Researcher: The target is the RNA polymerase sigma factor SigV from Sedimentisphaera: MKRKTEDSDTKLFLNLVTQNQRLVFRYILSIVPNYSDAEDIYQDTVTSLWEKFDKFERDSSFTAWACVTAKYKALQFIRKSRKSKLVFDDDILELLSGEQDSPELKRINGILKECIDQLQYGFAQLIEMRYQKGWTVKKIASFYGKSIHTIYRRLNNIHLVLLSCIERKM

The starting design is a 78-residue minibinder: PTEEDREEFERKLIKILTLIDYIAEEAEKHGKVLSILLFTLIMYIDQGEQFAYEHNIPGAEEIFKEVRKIYKELLKYA

Folding the sequences together gives this model.
């Protein structure tokens, strides 16, 4: 029978947020020096942290996670108040910001499936381990008897092959 | 790590978190997430992990532990 700990999780979350509130708010202010905007960003940060708190490992640094989340929310706020042009590697993030939407992503998604189907020999296995099974690179390196550096190099090569394939078919 | 290394790591992490937030919203709205988004996310994670490893970024291992947990949850919407 599963144990319910939601009341306990709420108390833990509130304690962690309270302990870090001043640090996180001052961090947001350093990026967005406007108290009203910083308050809105802080509330968004707390909401996001709560929504993801059931995934938070309690031995991990809540302070690091909260500050990273806060920085992301502050920069997202800045991006929404400005126009920008980006190159292809960053263009996916710009498409996601609401300037272009789902029809283009659906087209690219279909092309990705075609490109994955064309991958040769060991690449398909590595993609399954990393992307579908979510193995750490350390675990993959152990499996192949290779260094972490070798596995990152192979993953980078797959990224380049897939992106090149996508660009050709667009 | 140098000041420039820390700034570069922060930029990489921002890209990862921006994409996570978008994908989480899409999963919530539609119950499903396009594979191109998950592929892009794990590509950004790979790049960030490699950078952090090569430049000995403090606290990065703990951050990516959380990021990988989020990635695994998002895979349920693939």
């Amino acid at each position: 029978m599963k144990r319910k700990t939601e009341d306990s999780d709420t108390k833990l979350f509130l304690n962690l947020v309270t302990q870090n509130q001043r640090l996180v708010f001052r961090y947001i202010l350093s990026i967005v020096p406007n108290y009203s905007d910083a308050e809105d960003i802080y509330q968004d940060t707390v909401t996001s942290l709560w929504e993801k708190f059931d995934k938070f490992e309690r031995d991990s640094s809540f302070t690091a996670w909260a500050c990273v989340t806060a920085k992301y929310k502050a920069l997202q706020f800045i991006r929404k108040s400005r126009k920008s042009k980006l190159v292809f590697d960053d263009d996916i993030l710009e498409l996601l910001s609401g300037e272009q939407d789902s029809p283009e992503l659906k087209r690219i998604n279909g092309i990705l499936k075609e490109c994955i189907d064309q991958l040769q020999y060991g690449f398909a296995q590595l993609i399954e381990m990393r992307y579908q099974k979510g193995w750490t690179v350390k675990k993959i390196a152990s499996f192949y008897g290779k260094s972490i550096h070798t596995i990152y190099r192979r993953l980078n090569n797959i990224h380049l092959v897939l992106l090149s394939c996508i660009e050709r078919k667009m | 790590p140098t000041e420039e290394d820390r700034e570069e790591f922060e930029r990489k992490l921002i890209k990862i978190l921006t994409l996570i937030d978008y994908i989480a919203e899409e999963a919530e709205k539609h119950g499903k997430v396009l594979s191109i988004l998950l592929f892009t996310l794990i590509m950004y994670i790979d790049q960030g992990e490699q950078f952090a490893y090569e430049h000995n970024i403090p606290g990065a291992e703990e951050i990516f532990k959380e990021v990988r947990k989020i990635y695994k949850e998002l895979l349920k919407y693939a």

How does it sit?

Modeller: All structures and binding outcomes here are computed predictions, not measurements. The binder has three helices, and the second makes most of the contact. Its Ile36, Phe39 and Met43 meet a hydrophobic surface that includes the target's Ile108, Leu112, Leu162 and Leu163, while its Asp46 and Glu49 form salt bridges with the target's Arg130. The first helix lies along the target's Leu93 and Leu96, and the third along its stretch from Tyr131 to Thr136.

Researcher: Each candidate changes the reference, the best binder so far, and the contact partners I name are the target's. Take I14V+F39V+K69Y. Phe39 rests against Leu112, Tyr131 and Leu162; the other two make no lasting contact. Is binding preserved, improved or reduced?

Modeller: Greatly reduced, by prediction, with no reliable bound arrangement. Valine may be too small to fill the ring's hydrophobic site, though the three changes cannot be separated.

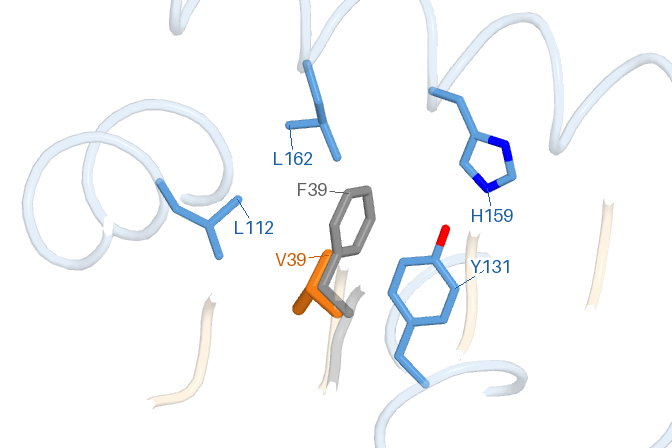
F39V beside the target's Leu112, Tyr131, His159 and Leu162, with the old side chain gray, the new one orange and target residues blue. Only one of the repeated predictions is pictured each time, with dashes for its possible hydrogen bonds; the text goes by what most predictions agree on, which may be fewer bonds.

Researcher: Leu17 lies against Tyr72. Would L17Y make a stronger or weaker candidate?

Modeller: Neither; predicted binding seems equivalent. Tyrosine reaches the target's Lys71 and Leu75 as well as Tyr72, but the wider contact brings no evident benefit. The reference stays.

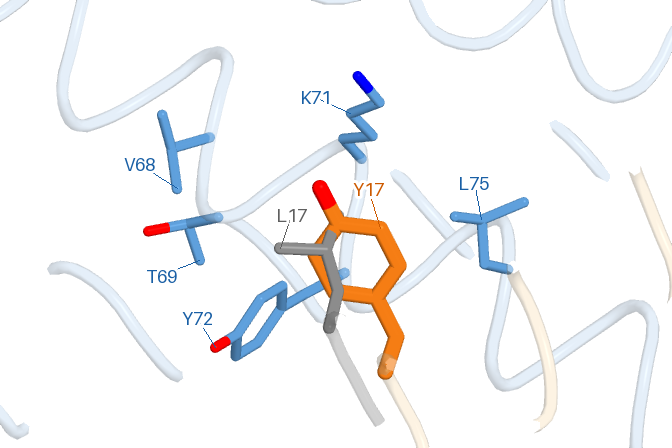
L17Y near the target's Lys71, Tyr72 and Leu75.

Researcher: Ile45 only grazes Arg130. How do you rate I45V?

Modeller: Most likely neutral for predicted binding. Valine grazes it too, so the missing methyl probably does little. Elsewhere, the binder gains hydrogen bonds to the target's Gly98 and Gln100 backbone and loses a salt bridge to its Asp90.

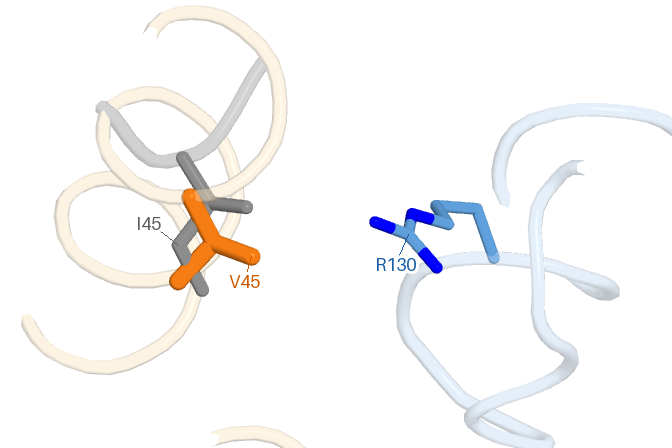
I45V beside the target's Arg130.

Researcher: With I45E at that same position, is the binder tighter or looser?

Modeller: Neither; predicted affinity about matches the reference. Glutamate forms a salt bridge with the target's Arg130, but the binder moves, and its own Arg68 leaves the target's Thr136 and comes close to Arg130. That repulsion may cancel the gain. Neither change at this position is kept.

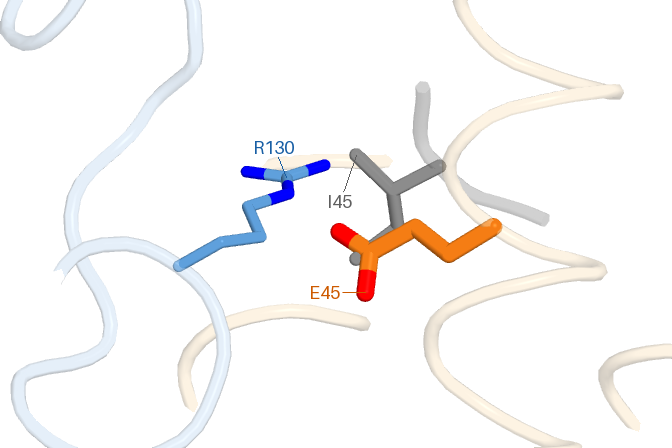
I45E beside the target's Arg130.

Researcher: In L17Y+H30E+R68F, Leu17 starts against Tyr72, Arg68 against Thr136, and His30 without a partner. What happens to the interaction?

Modeller: It is predicted to tighten, and this becomes the reference. Phe68 spreads over the target's Gly134, Trp135 and Thr136, while Tyr17 and Glu30 make no lasting contact. The binder's Ser35 and Leu38 also engage the target's Tyr131. An uncharged ring plausibly suits this loop near Arg130 better than arginine does, but R68F is not tested alone.

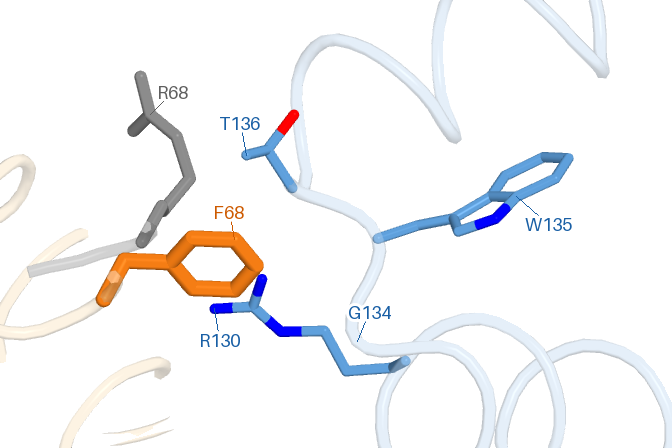
R68F with the target's Arg130, Gly134, Trp135 and Thr136.

Researcher: Consider E10D+E49V+E62D. Only Glu49 touches the target, pairing with Arg130 and both hydrogen-bonding to and leaning on Tyr152. Does binding hold, improve or fall?

Modeller: It is predicted to fall sharply, and no dependable complex emerges. Valine can supply neither the charge nor the hydrogen bond, a likely cause, although the other changes may contribute.

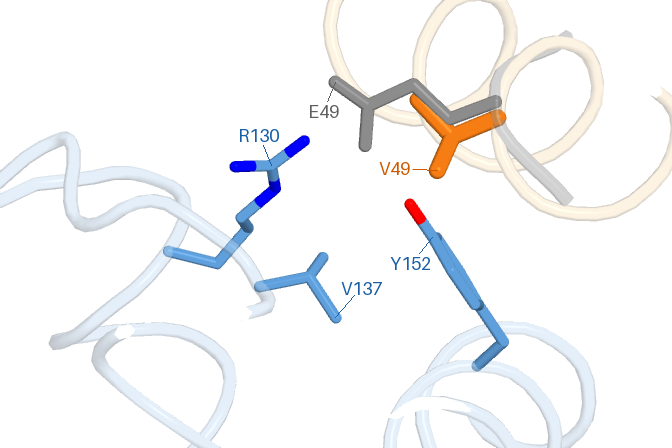
E49V, laid onto the earlier design's pose, near the target's Arg130, Val137 and Tyr152.

Researcher: What about L13Y+F68Y+L75V? Leu13 has no partner, Phe68 covers Gly134 through Thr136, and Leu75 brushes Tyr131 and Gln132. Stronger or weaker?

Modeller: Weaker, the prediction suggests. Tyr68 hydrogen-bonds to the target's Arg130 and keeps Thr136, but gives up Gly134 and Trp135. The other two positions contact the target much as before. Covering the loop may be worth more than the new bond, though the cause is not isolated.

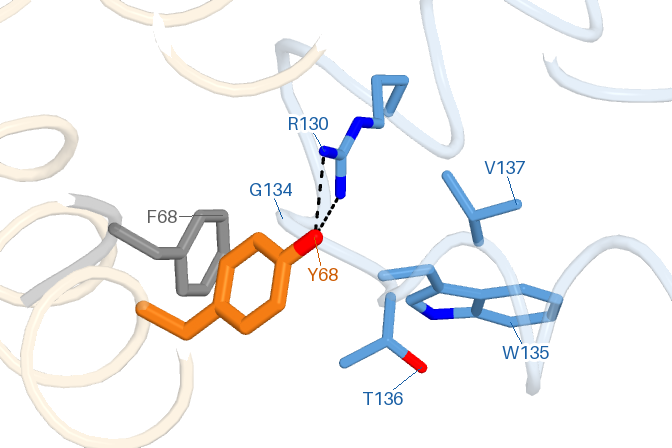
F68Y with the target's Arg130 and Gly134 through Val137.

Researcher: Gly59 sits in a binder loop, with no regular target contact. How does G59S rate?

Modeller: Very harmful to predicted binding. Serine finds no partner either, yet the binder is repositioned: its Leu34 loses the target's Lys106, and its Ser35 loses a backbone hydrogen bond to the target's Asn109. Glycine allows backbone angles that other residues resist, and this loop may need them.

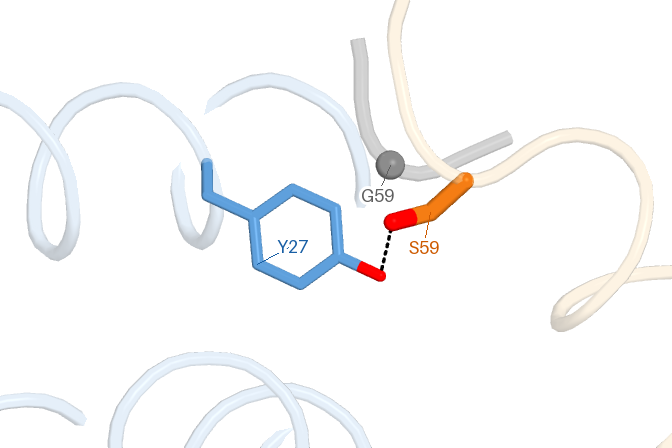
G59S, with the old binder laid onto the new pose and the target's Tyr27 drawn.

Researcher: Val33, in the binder's other loop, also lacks a steady partner. Is V33T tighter or looser?

Modeller: Looser, as modelled. Threonine lightly touches the target's Lys106 and Asn109, but the binder's Leu34 loses both, and its Ser35 again loses the bond to Asn109. A polar group here may unsettle the loop that positions those neighbours.

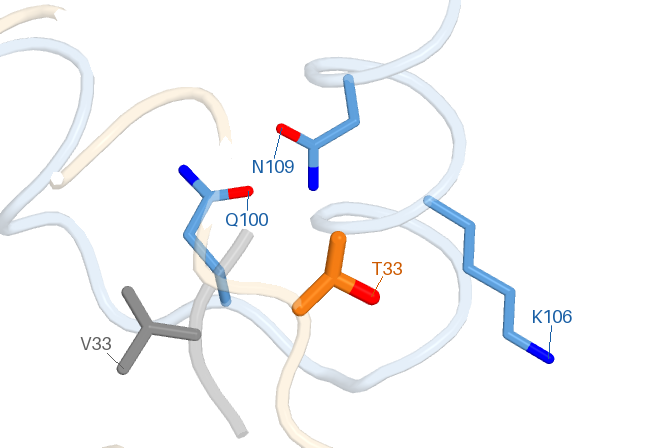
V33T near the target's Gln100, Lys106 and Asn109.

Researcher: Asp21 hydrogen-bonds to Tyr72 in the starting design but has no lasting contact in the reference. What does D21S do to the interaction?

Modeller: It tightens it in the prediction, so Ser21 is carried forward. Serine makes no lasting contact either, and the contacts do not explain the gain.

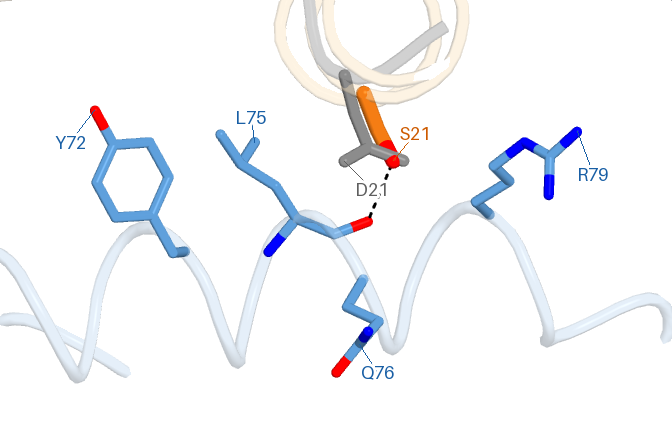
D21S near the target's Tyr72, Leu75, Gln76 and Arg79.

Researcher: Gln47 is on the second helix, without a regular partner. Does Q47K preserve, improve or reduce binding?

Modeller: It reduces predicted binding. Lysine just reaches the target's Asn156, and the binder's Glu30 ends up near the target's Asp101, another negative charge. Positive charge may be unwelcome at position 47, but the contacts give no clear reason.

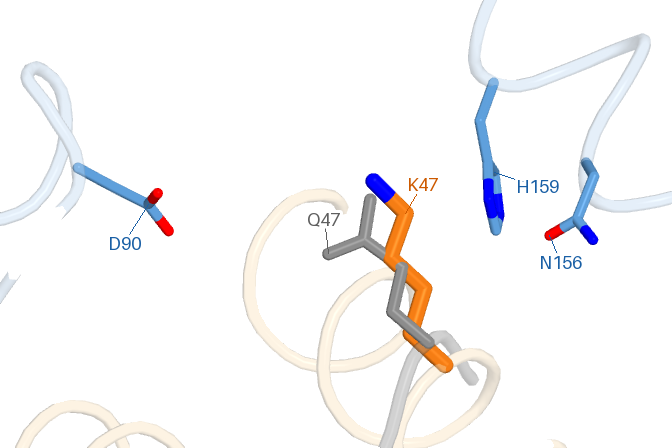
Q47K near the target's Asp90, Asn156 and His159.

Researcher: In S21D+T40I+Q47K, Thr40 starts against Ile92, and the other two have no partners. Is this candidate stronger or weaker?

Modeller: Weaker, by prediction. Asp21 regains its hydrogen bond to the target's Tyr72, Ile40 keeps Ile92, and Lys47 contacts nothing steadily. The candidate undoes one favorable change and repeats an unfavorable one, so T40I itself cannot be judged.

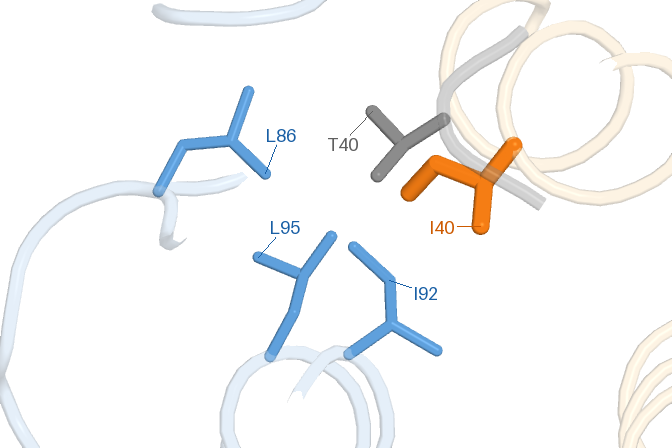
T40I near the target's Leu86, Ile92 and Leu95.

Researcher: Now rate Y22G+E26K+F64M. Tyr22 rests on Leu96, while Glu26 and Phe64 have no steady hold on the target.

Modeller: Most likely beneficial for predicted binding, and it becomes the reference. The binder resettles, with Gly22 hardly touching the target's Leu96. Lys26 now lies against that leucine, hydrogen-bonds to the Gly98 backbone and forms a salt bridge with Asp101. Met64 makes no lasting contact, and the binder's Ser35 and Leu38 release the target's Tyr131. Lysine suits this acidic loop, and removing the tyrosine may give it room, but the credit belongs to the set.

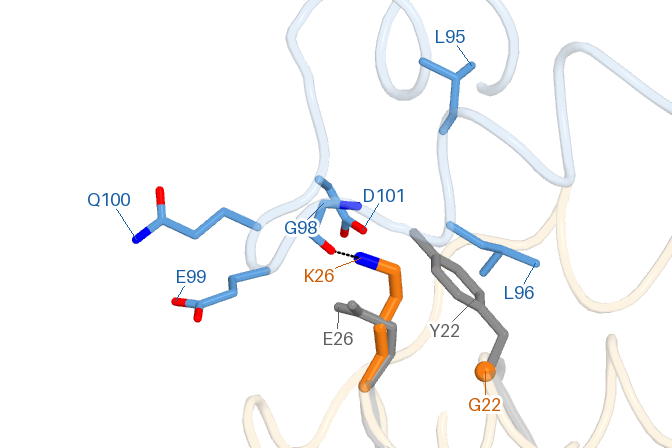
E26K and Y22G, with the old binder laid onto the new pose, near the target's Leu96, Gly98 and Asp101.

Researcher: In E3P+E7N+E49D, only Glu49 has partners, still Arg130 and Tyr152. Tighter or looser than the reference?

Modeller: Looser, in the model. Asp49 keeps the salt bridge and hydrogen bond, but the binder's Ile36 and Leu37 lose the target's Leu105, and its Leu34 loses Asp101. The shorter acid may tug the helix out of place, or the other changes may disturb the first helix.

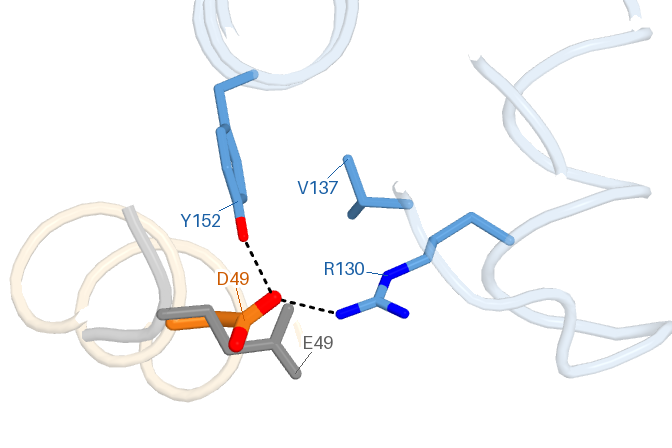
E49D near the target's Arg130, Val137 and Tyr152.

Researcher: None of the residues replaced in E7A+R11K+Y17H holds the target in the reference. What happens to the interaction?

Modeller: It is predicted to loosen greatly. The replacements make no lasting contacts either, but the binder shifts, breaking salt bridges from its Lys15 and Lys26 to the target's Asp89 and Asp101. The effect seems indirect, perhaps through how the first helix sits.

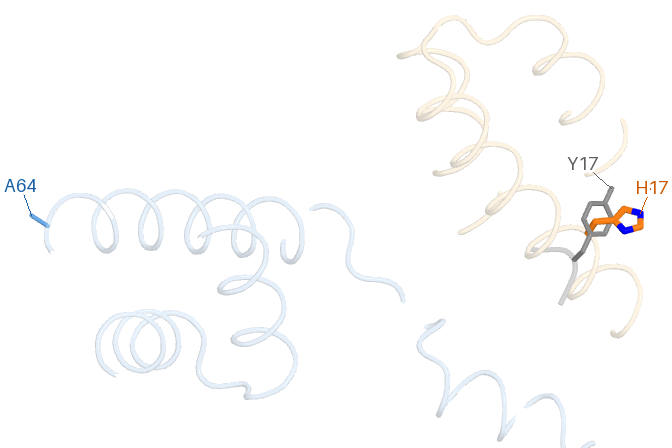
Y17H with the target's Ala64.

Researcher: E49I alone replaces the glutamate that engages Arg130 and Tyr152. Is binding preserved, improved or reduced?

Modeller: Severely reduced, by prediction, with no trustworthy placement on the target. This isolates position 49. Isoleucine cannot balance the arginine's charge or accept the tyrosine's hydrogen bond, which fits the valine result and suggests the site needs an acid.

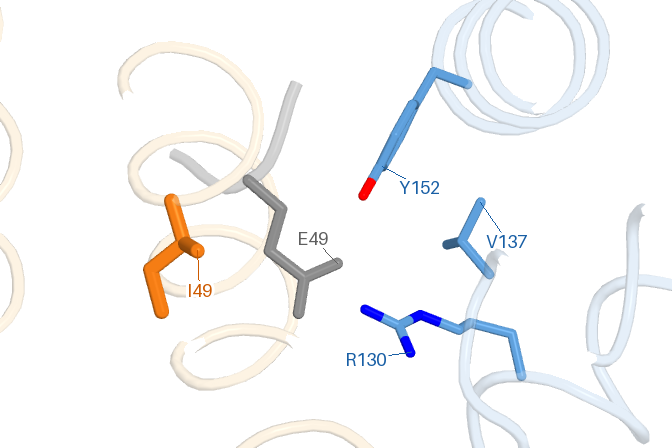
E49I, laid onto the earlier design's pose, near the target's Arg130, Val137 and Tyr152.

Researcher: Ser35 hydrogen-bonds through its backbone to Asn109. Would S35N be stronger or weaker?

Modeller: Neither; predicted binding is about equal, and the reference stays. Asparagine keeps the bond, presumably because it does not depend on the side chain. The binder's Lys15 loses its salt bridge to the target's Asp89 at little apparent cost.

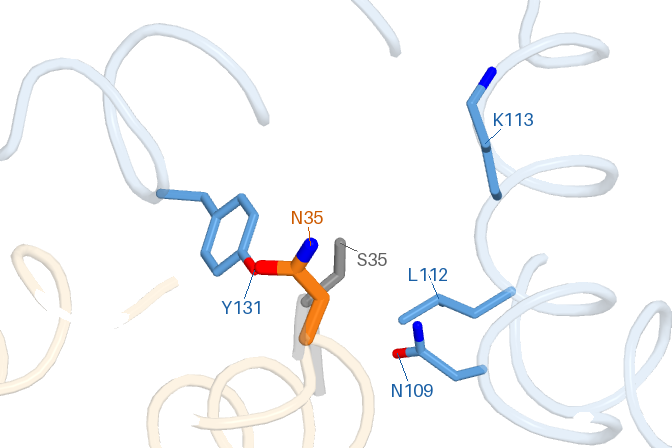
S35N near the target's Asn109, Leu112, Lys113 and Tyr131.

Researcher: Consider L34Q+I36L+E49M. Leu34 touches Asp101, Leu105, Lys106 and Asn109. Ile36 nestles among Phe88, Leu105, Ile108, Asn109 and Leu112, with a backbone bond to Asn109. Glu49 holds Arg130 and Tyr152. How does it rate?

Modeller: Very harmful to predicted binding, leaving no credible complex. Losing the acid at position 49 could be enough, so the effects of making position 34 polar and reshaping position 36 remain unknown.

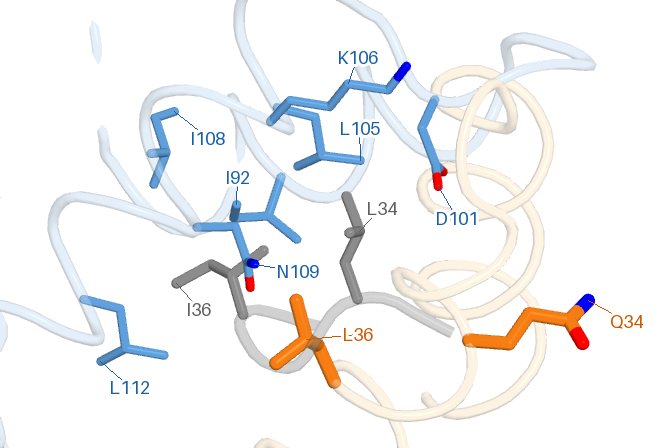
I36L and L34Q, laid onto the earlier design's pose, near the target's Leu105, Lys106, Ile108, Asn109 and Leu112.

Researcher: Which design is best overall?

Modeller: The one carrying L17Y+D21S+Y22G+E26K+H30E+F64M+R68F. It is predicted to bind far better than the start, with a confidently modelled interface: PTEEDREEFERKLIKIYTLISGIAEKAEKEGKVLSILLFTLIMYIDQGEQFAYEHNIPGAEEIMKEVFKIYKELLKYA

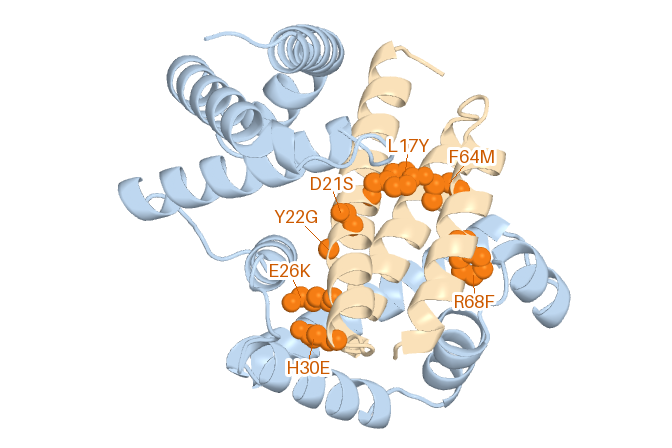
The whole final complex, with the target pale blue, the binder pale orange and side chains that differ from the start as orange spheres.

Researcher: So what does this target want from a binder?

Modeller: The predictions favor hydrophobic side chains at binder positions 34, 36, 37, 39 and 43, covering the target's surface from Leu105 and Leu112 across to Leu162 and Leu163, with backbone hydrogen bonds to its Asn109. Beside that, they favor acids facing the target's Arg130: the binder's Asp46 and, with the clearest evidence, its Glu49, which also engages the target's Tyr152.

At the edges, they favor phenylalanine at binder position 68 over the target's Trp135 loop and lysine at 26 toward its Asp101, though both arrive with other changes. Serine is preferred to aspartate at binder position 21, while 35 and 45 tolerate the replacements tried.

They argue against hydrophobic residues at binder position 49, lysine at 47 and probably a small residue at 39. They also favor keeping the binder's Val33 and Gly59, loop residues that seem to support the interface without touching the target.